This is about a minibinder designed against a DUF6314 domain-containing protein from Rhodospirillales.

Target sequence: MKELSKASAFPVYNLLSYLQGNWALTRKVSDLRLNIPGFLRGTIEITRQPEKGGRHVLAYREEGELQFGEYKEKVFRHYQFYFPVAHSALVLFSDGKIFHKLDLRTGFFKVEHLCKEDLYRGSFCVESSNAWLSEWKVSGPSKKLILENHCQRLK

Starting design, the first running best: NDDEKEEFAKRARKAIKKAEKLLKKASGGSPEERREIRKAAIQLYGFAYAAQFMELDEIEEEVMKVLDELRRV

Backbone model:
């Protein structure tokens, strides 16, 4: 897997328009304490929602099948993206709490989020008009894992 | 999708009970016992990861407690 870097990024000036739509998702889950990797294959649906405070909102809905060895489980994840401007978003958990910001005008963006004692470090890289990558490194007292995501636009 | 979350929680708690029984029986670390403990640990790890992603914090905490105990055996 190629390491994410700014040098290979595709700039996105209208983040709202770029994200809206349907995406095929693959995710590799690597836990340093587990000898086998986890995988998720699924889809992301990003759809326009009613505006809040005169600003655009997108709903992010991820669904897929998670696999660790013989363990398989259907999973889902929801976020809201709030857009004060078209080129950057505030990403919210389903309960409205802030997760992180996102700004891909250079095609690359790094974020950090502290959830209790777990530090989430995220990196985003846009490969093209139809593909983007992300990586999350999570460190905490009981967690040490890497998530590698590839998102490919569906027709 | 509250129904899917409830069904997930039931499966996770069933796996927790199975793992707790393994912890009570663990005594000498036979190859069979180690294999069963590893299978349970992988299963519980999967449940913990899934619970985190579905924002089921209580279930994640319950699973992680038993998973941590399994890892120490």
């Amino acid at each position: 897997m190629k390491e994410l870097s700014k040098a290979s990024a595709f700039p996105v000036y209208n983040l709202l328009s770029y994200l809206q739509g349907n995406w095929a998702l693959t995710r590799k889950v690597s836990d340093l304490r587990l000898n086998i990797p986890g995988f998720l294959r699924g889809t992301i649906e990003i759809t326009r929602q009613p505006e809040k405070g005169g600003r655009h909102v997108l709903a992010y809905r991820e669904e897929g099948e998670l696999q660790f060895g013989e363990y398989k489980e259907k999973v889902f994840r929801h976020y809201q993206f709030y857009f004060p401007v078209a080129h950057s978003a505030l990403v919210l958990f389903s309960d409205g709490k802030i997760f992180h910001k996102l700004d891909l005008r250079t095609g690359f963006f790094k974020v950090e989020h502290l959830c209790k004692e777990d530090l989430y470090r995220g990196s985003f890289c846009v490969e093209s008009s139809n593909a983007w990558l992300s990586e999350w490194k999570v460190s905490g007292p009981s967690k040490k894992l890497i998530l590698e995501n590839h998102c490919q636009r569906l027709k | 999708n509250d129904d899917e979350k409830e069904e997930f929680a039931k499966r996770a708690r069933k796996a927790i009970k199975k793992a707790e029984k393994l912890l009570k029986k663990a005594s000498g670390g036979s190859p069979e016992e180690r294999r069963e403990i590893r299978k349970a640990a992988i299963q519980l790890y999967g449940f913990a990861y899934a619970a985190q992603f579905m924002e089921l914090d209580e279930i994640e905490e319950e699973v992680m407690k038993v998973l941590d105990e399994l890892r120490r055996v």

Every structure and every outcome below is a structure prediction model's view of the interface, not a lab result.

## Candidate 1: Glu4Arg + Met64Tyr

This candidate carries two replacements, Glu4Arg in helix 1 and Met64Tyr in helix 3. Together they are predicted to be advantageous, and both are carried forward. In the starting design, binder Glu4 only grazes target Phe76, while binder Met64 makes slight contact with target Ser142. Arg4 now lies against Phe76, and Tyr64 covers both Ser142 and Lys143. A likely reason is size: both new side chains are larger and reach more of the target. The pair was tried together, so neither can claim the gain alone.

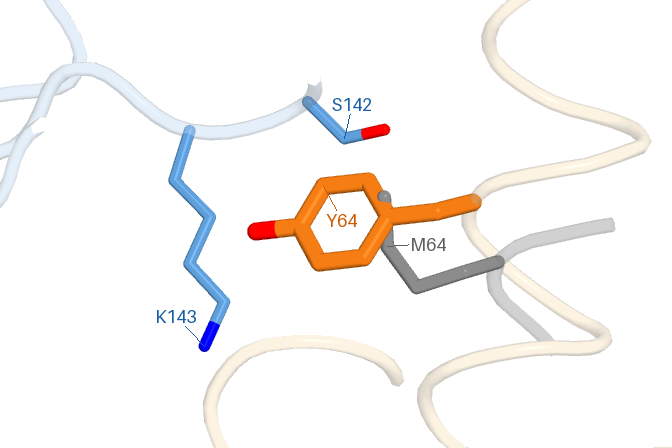
Met64Tyr in close-up, with the old side chain in gray, the new one in orange and target residues Ser142 and Lys143 in blue. Here and below, any dashes link polar atoms that lie close in one sampled model; some don't hold up in repeat predictions, and the text doesn't count them.

## Candidate 2: Phe53Glu

The single replacement here is Phe53Glu, near the end of helix 2. It outperforms the running best in silico and is kept. Binder Phe53 sits against target Arg27, Leu40 and Val75. Glu53 gives up Leu40, stays on Val75 and forms a salt bridge with Arg27, though it also lies close to target Glu62, which has the same charge. The backbone hydrogen bond from position 53 to target Arg77 survives. The new salt bridge may help, but with Glu62 nearby the contacts alone don't settle why the prediction improves.

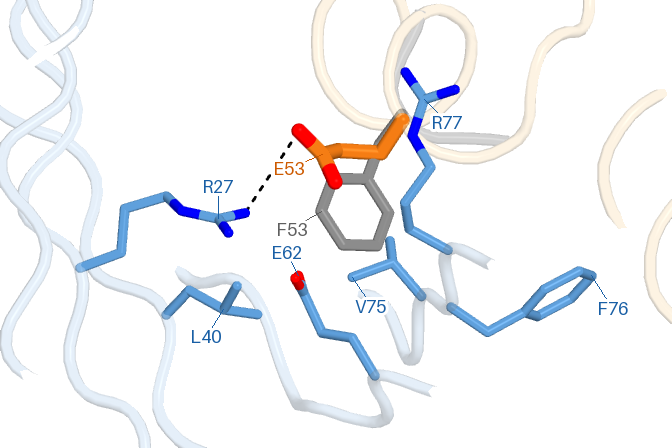
Phe53Glu, shown with target residues Arg27, Leu40, Glu62, Val75, Phe76 and Arg77.

## Candidate 3: Glu55Val + Tyr64Phe

Glu55Val, in the loop after helix 2, is paired with Tyr64Phe in helix 3. Predicted binding is reduced, so the running best stays. Binder Glu55 has a salt bridge with target Arg77 and a hydrogen bond to target Ser94; Val55 keeps no lasting contact with the target. Phe64 still covers target Ser142 and Lys143, as the tyrosine does. The lost contacts at position 55 are the more visible change, probably because valine has neither charge nor polarity to offer Arg77. Still, the pair doesn't separate the two effects.

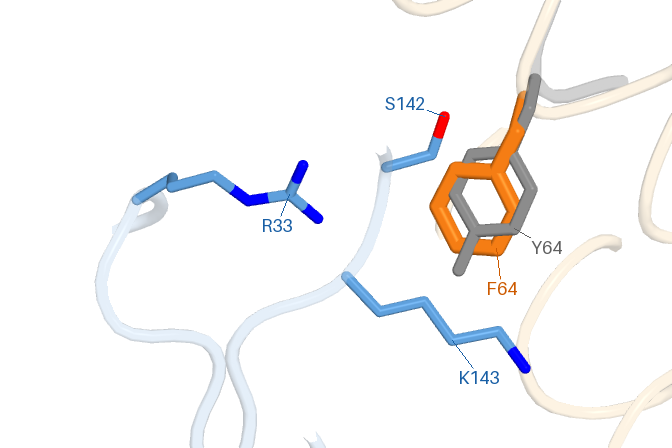
Tyr64Phe, shown with target residues Arg33, Ser142 and Lys143.

## Candidate 4: Arg4Gln + Met54Asn

Arg4Gln in helix 1 joins Met54Asn at the end of helix 2. The predicted effect is strongly negative, and neither replacement is kept. In the running best, binder Arg4 has a salt bridge with target Glu63 and lies on target Phe76, while binder Met54 covers target Val75 and Phe76. Gln4 loses the salt bridge, and both new side chains have only faint contact with this patch. Putting polar asparagine where methionine met nonpolar residues is a plausible cause, but the loss of arginine's charge may matter as much.

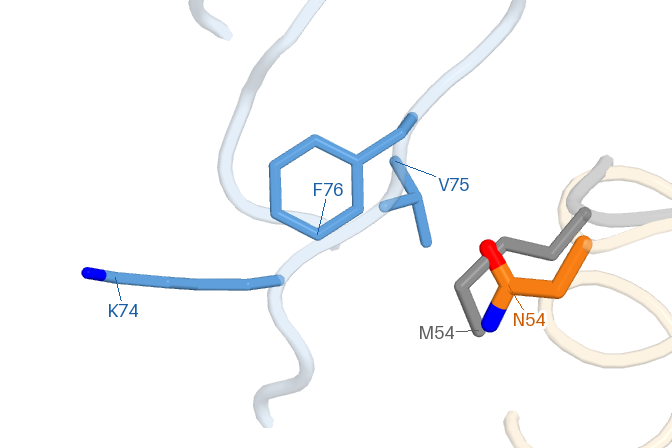
Met54Asn, shown with target residues Lys74, Val75 and Phe76.

## Candidate 5: Ile42Tyr + Tyr64Glu

Two replacements are made, Ile42Tyr early in helix 2 and Tyr64Glu in helix 3. The candidate underperforms the running best in silico and is set aside. Tyr42 holds on to target Ile36 and adds Leu34, but loses Phe68. Glu64 gives up target Ser142 and Lys143 for a salt bridge with target Arg33. The new salt bridge evidently doesn't make up for what else changes, and the result can't be assigned to either position.

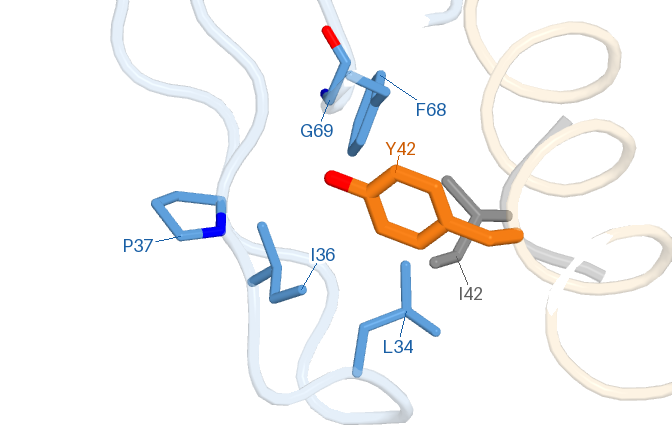
Ile42Tyr, shown with target residues Leu34, Ile36, Pro37, Phe68 and Gly69.

## Candidate 6: Phe47Leu + Tyr49Leu

Both replacements, Phe47Leu and Tyr49Leu, are in the middle of helix 2. Predicted binding is essentially unchanged, and the running best stays. Leu47 still rests on target Tyr71, just as the phenylalanine does. Leu49 loses more: the hydrogen bond to target Arg27 and the contacts with target Leu66 and Leu147 go, while Val29 and Phe68 remain. Leucine is nonpolar, like much of the surface here, which may be why the swap is tolerated.

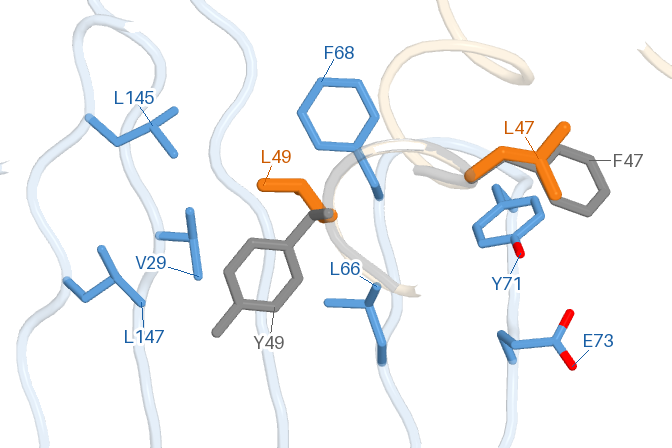
Tyr49Leu and Phe47Leu, shown with target residues Val29, Leu66, Phe68, Tyr71, Glu73, Leu145 and Leu147.

## Candidate 7: Asn1Asp + Gln52Met

Asn1Asp, at the start of the chain, comes with Gln52Met in helix 2. The pair is predicted to be advantageous, and both replacements are carried forward. Asp1 has less contact with target Phe76 than the asparagine had. Binder Gln52 makes a side-chain hydrogen bond to target Lys143; Met52 trades it for packing against Lys143 and Leu145. The backbone hydrogen bond from position 52 to target Arg77 is unaffected. Nonpolar methionine suits Leu145, so position 52 is the likelier source of the gain, though the two were not tested apart.

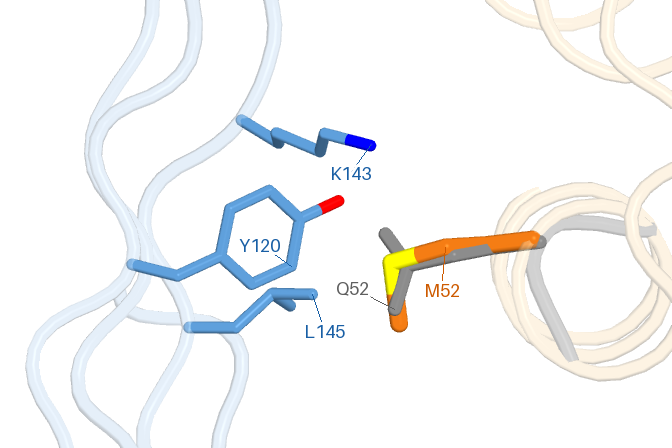
Gln52Met, shown with target residues Tyr120, Lys143 and Leu145.

## Candidate 8: Ile42Val + Tyr49Ile

This candidate combines Ile42Val and Tyr49Ile, both in helix 2. They are predicted to be tolerated, with no real change, so the running best stays. Val42 touches target Phe68 instead of Ile36. Ile49 loses the hydrogen bond to target Arg27 and the contacts with Phe68 and Leu147, but keeps Val29 and Leu66 and gains Leu145. As with leucine at position 49, a nonpolar side chain seems to be enough here.

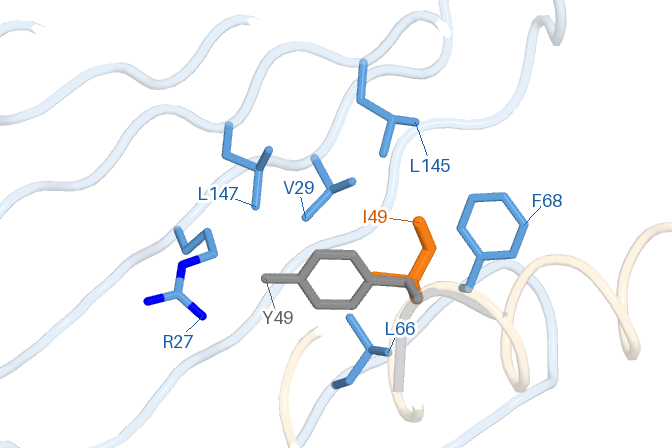
Tyr49Ile, shown with target residues Arg27, Val29, Leu66, Phe68, Leu145 and Leu147.

## Candidate 9: Phe47Val + Glu55Gln

Phe47Val in helix 2 is combined with Glu55Gln in the following loop. Predicted binding holds level with the running best, which is not replaced. Val47 still meets target Tyr71. Gln55 loses both the salt bridge with target Arg77 and the hydrogen bond to target Ser94, yet it stays in contact with Arg77. Glutamine is close to glutamate in size, which may explain why it keeps that contact where valine did not.

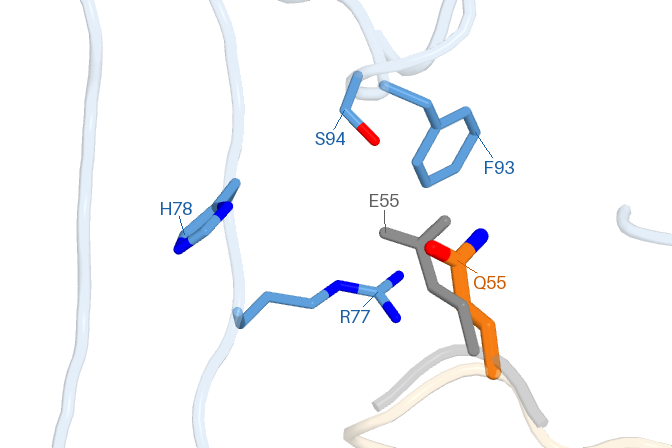
Glu55Gln, shown with target residues Arg77, His78, Phe93 and Ser94.

## Candidate 10: Gly46Asp + Met54Tyr

The replacements are Gly46Asp and Met54Tyr, both in helix 2. They are predicted to be badly damaging, and the running best stays. Binder Gly46 lies close to target Leu66, Phe68 and Tyr71, and Met54 covers Val75 and Phe76. In this candidate neither new side chain is placed with any confidence, so there are no contacts to interpret. A charged, larger side chain at a glycine facing mostly nonpolar residues is a reasonable suspect, but Met54Tyr could be to blame as well.

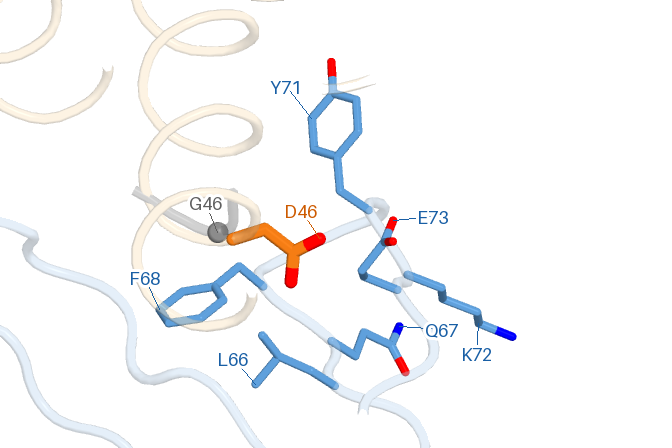
Gly46Asp, shown with target residues Leu66, Gln67, Phe68, Tyr71, Lys72 and Glu73.

## Candidate 11: Arg4Gln + Ala50Phe

Arg4Gln returns, this time with Ala50Phe in helix 2. Predicted binding falls sharply, and neither is kept. Gln4 stays on target Phe76 but loses the salt bridge with target Glu63. Phe50 gains contact with target Leu66, Tyr71, Lys72 and Glu73, while binder Phe47 loses Tyr71 and the backbone hydrogen bond from Met52 to Arg77 disappears. The bulky ring may be displacing its neighbors, though the lost charge at position 4 remains an alternative.

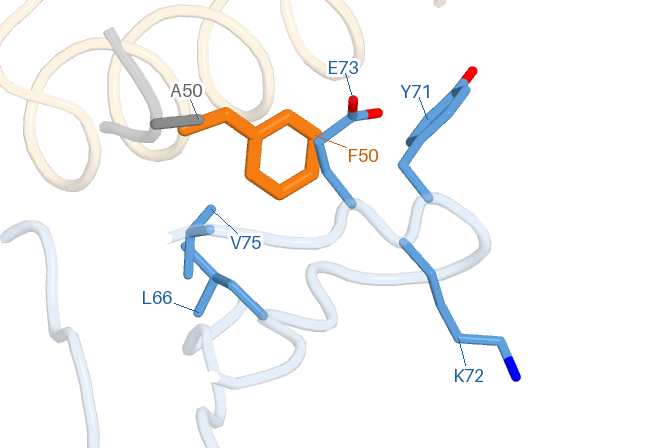
Ala50Phe, shown with target residues Leu66, Tyr71, Lys72, Glu73 and Val75.

## Candidate 12: Glu61Asp

The only replacement is Glu61Asp in helix 3. It is predicted to be neutral, and the running best stays. Neither the glutamate nor the aspartate has a lasting contact with the target, and the charge is the same, so little change is expected.

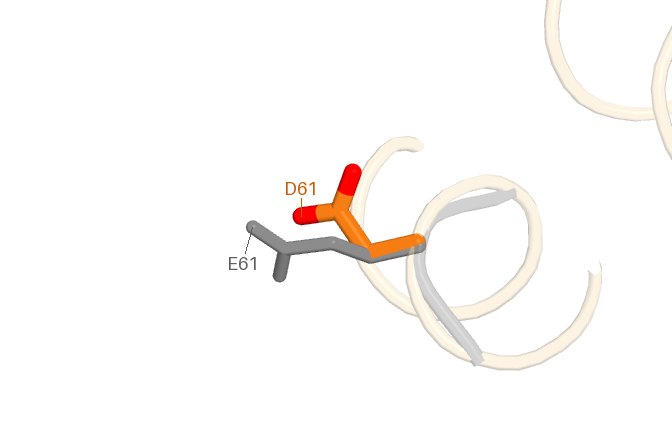
Glu61Asp, where no target residue is close enough to be drawn.

## Candidate 13: Arg38Val + Glu53Leu

Arg38Val, at the start of helix 2, is tried with Glu53Leu near its end. The predicted effect is neither positive nor negative, so the running best remains. Arg38 has only a faint contact with target Ile36, and Val38 has none. Leu53 loses the salt bridge with target Arg27 but also the unfavorable closeness to target Glu62; it keeps Val75 and the backbone hydrogen bond to Arg77. Those two charge effects may roughly cancel.

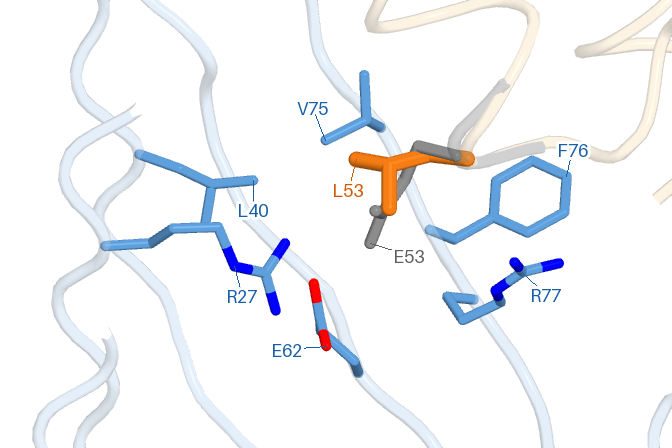
Glu53Leu, shown with target residues Arg27, Leu40, Glu62, Val75, Phe76 and Arg77.

## Candidate 14: Met54Leu + Tyr64Phe

Met54Leu in helix 2 is paired with Tyr64Phe in helix 3. The candidate is predicted to be worse than the running best and is dropped. Leu54 still covers target Val75 and Phe76, and Phe64 still covers Ser142 and Lys143. Elsewhere, binder Met52 loses its contact with Lys143. The direct contacts don't explain the drop, nor do they show which replacement causes it.

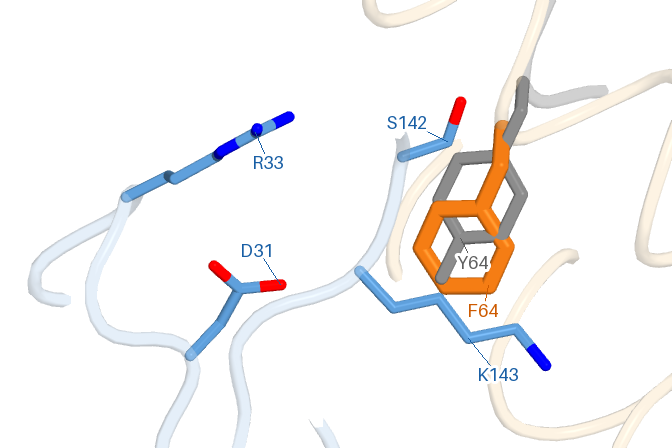
Tyr64Phe, shown with target residues Asp31, Arg33, Ser142 and Lys143.

## Candidate 15: Phe8Val + Glu60Asp

This one joins Phe8Val in helix 1 to Glu60Asp in helix 3. Predicted binding is greatly reduced, and the running best stays. Val8 still touches target Glu73, and Asp60 keeps the salt bridge with target Lys143. Valine is much smaller than phenylalanine, so lost bulk at position 8 may contribute, but the listed contacts hardly account for so large a drop.

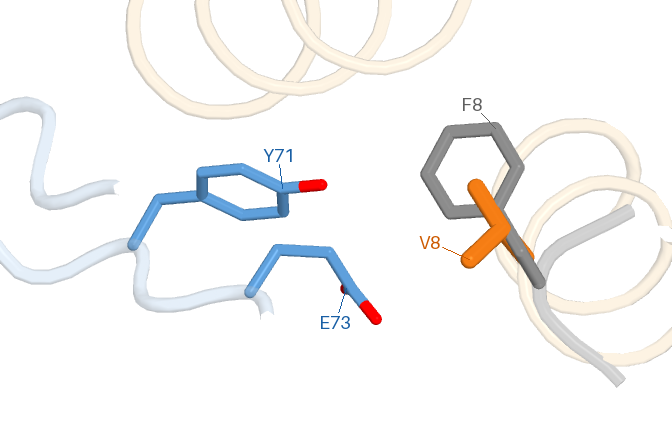
Phe8Val, shown with target residues Tyr71 and Glu73.

## Candidate 16: Phe47Val

Phe47Val is now tested alone. It performs on a par with the running best in silico, and is not adopted. Val47 keeps the contact with target Tyr71, although binder Glu53 loses its packing against Val75 and Arg77. The aromatic ring at position 47 therefore looks dispensable.

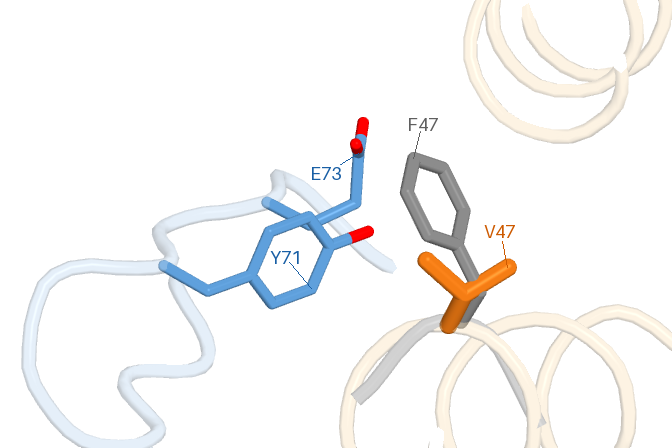
Phe47Val, shown with target residues Tyr71 and Glu73.

## Candidate 17: Phe47Asn + Tyr64Leu

Phe47Asn in helix 2 is combined with Tyr64Leu in helix 3. Predicted binding is unchanged, and the running best stays. Asn47 remains on target Tyr71 and adds hydrogen bonds to it from both backbone and side chain. Leu64 keeps Ser142 but loses Lys143. The added hydrogen bonds bring no net predicted benefit; whether they offset a loss at position 64 can't be told.

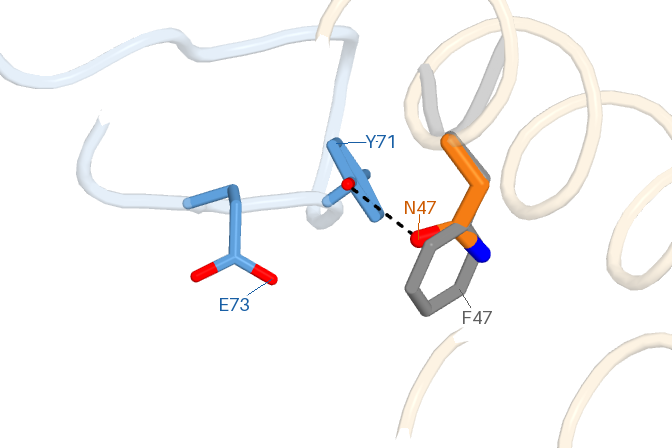
Phe47Asn, shown with target residues Tyr71 and Glu73.

## Candidate 18: Glu7Gly + Phe47Val

Glu7Gly in helix 1 accompanies Phe47Val in helix 2. The pair is predicted to be tolerated, level with the running best, which is kept. Position 7 has no lasting target contact before or after, and Val47 again rests on target Tyr71. Since Phe47Val alone is also neutral, Glu7Gly adds no visible effect.

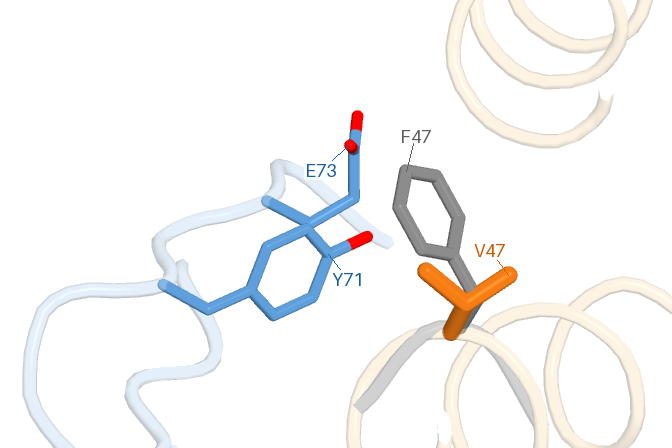
Phe47Val, shown with target residues Tyr71 and Glu73.

## The overall best

The overall best is the candidate 7 design, which carries Asn1Asp, Glu4Arg, Gln52Met, Phe53Glu and Met64Tyr. It is predicted to be far better than the starting design.

Final sequence: DDDRKEEFAKRARKAIKKAEKLLKKASGGSPEERREIRKAAIQLYGFAYAAMEMELDEIEEEVYKVLDELRRV

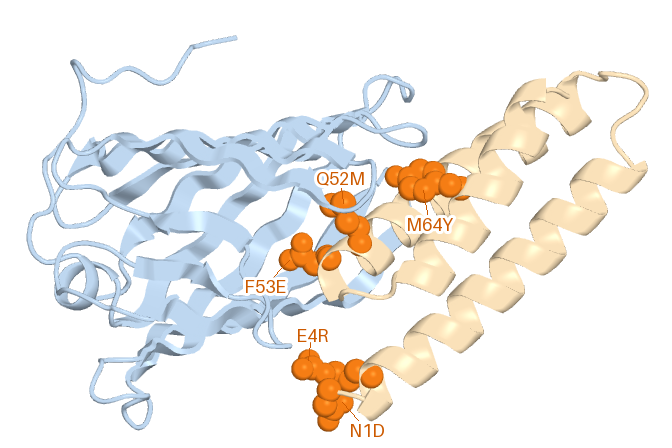
The whole final complex, with the target in pale blue, the binder in pale orange and the side chains that differ from the start as orange spheres.

## What this target wants from a binder

The predictions favor a binder whose helix 2 lies along the target's nonpolar surface, with charged side chains matched to the charges around it. At position 54, methionine on target Val75 and Phe76 is the safest choice: asparagine, tyrosine and leucine all appear in candidates that do worse, though always with a partner. Position 52 favors methionine, which reaches Leu145 and Lys143. Near position 50, keep the side chain small, and leave Gly46 alone; the evidence for both comes from pairs.

In helix 1, arginine at position 4 suits target Glu63 and Phe76. Both candidates that replace it with glutamine fall sharply, but neither isolates it. Phenylalanine at position 8 is worth keeping, with the same caution.

Other positions are more forgiving. Position 47 accepts leucine, valine or asparagine against target Tyr71, and position 49 accepts leucine or isoleucine in place of tyrosine. At position 53, glutamate improves on phenylalanine, yet leucine does about as well as glutamate, so the salt bridge with target Arg27 isn't essential. At position 55, glutamine passes where valine is part of a weaker pair, which suggests keeping a side chain that reaches target Arg77. Position 64 is less clear: tyrosine is a sound default over target Ser142 and Lys143, phenylalanine and glutamate appear only in weaker pairs, and leucine appears in a neutral one.

What to avoid, then, is polar or poorly fitting side chains over Val75 and Phe76, added bulk or charge where helix 2 runs close to the target, and effort spent on positions such as 7 and 61, which don't touch the target.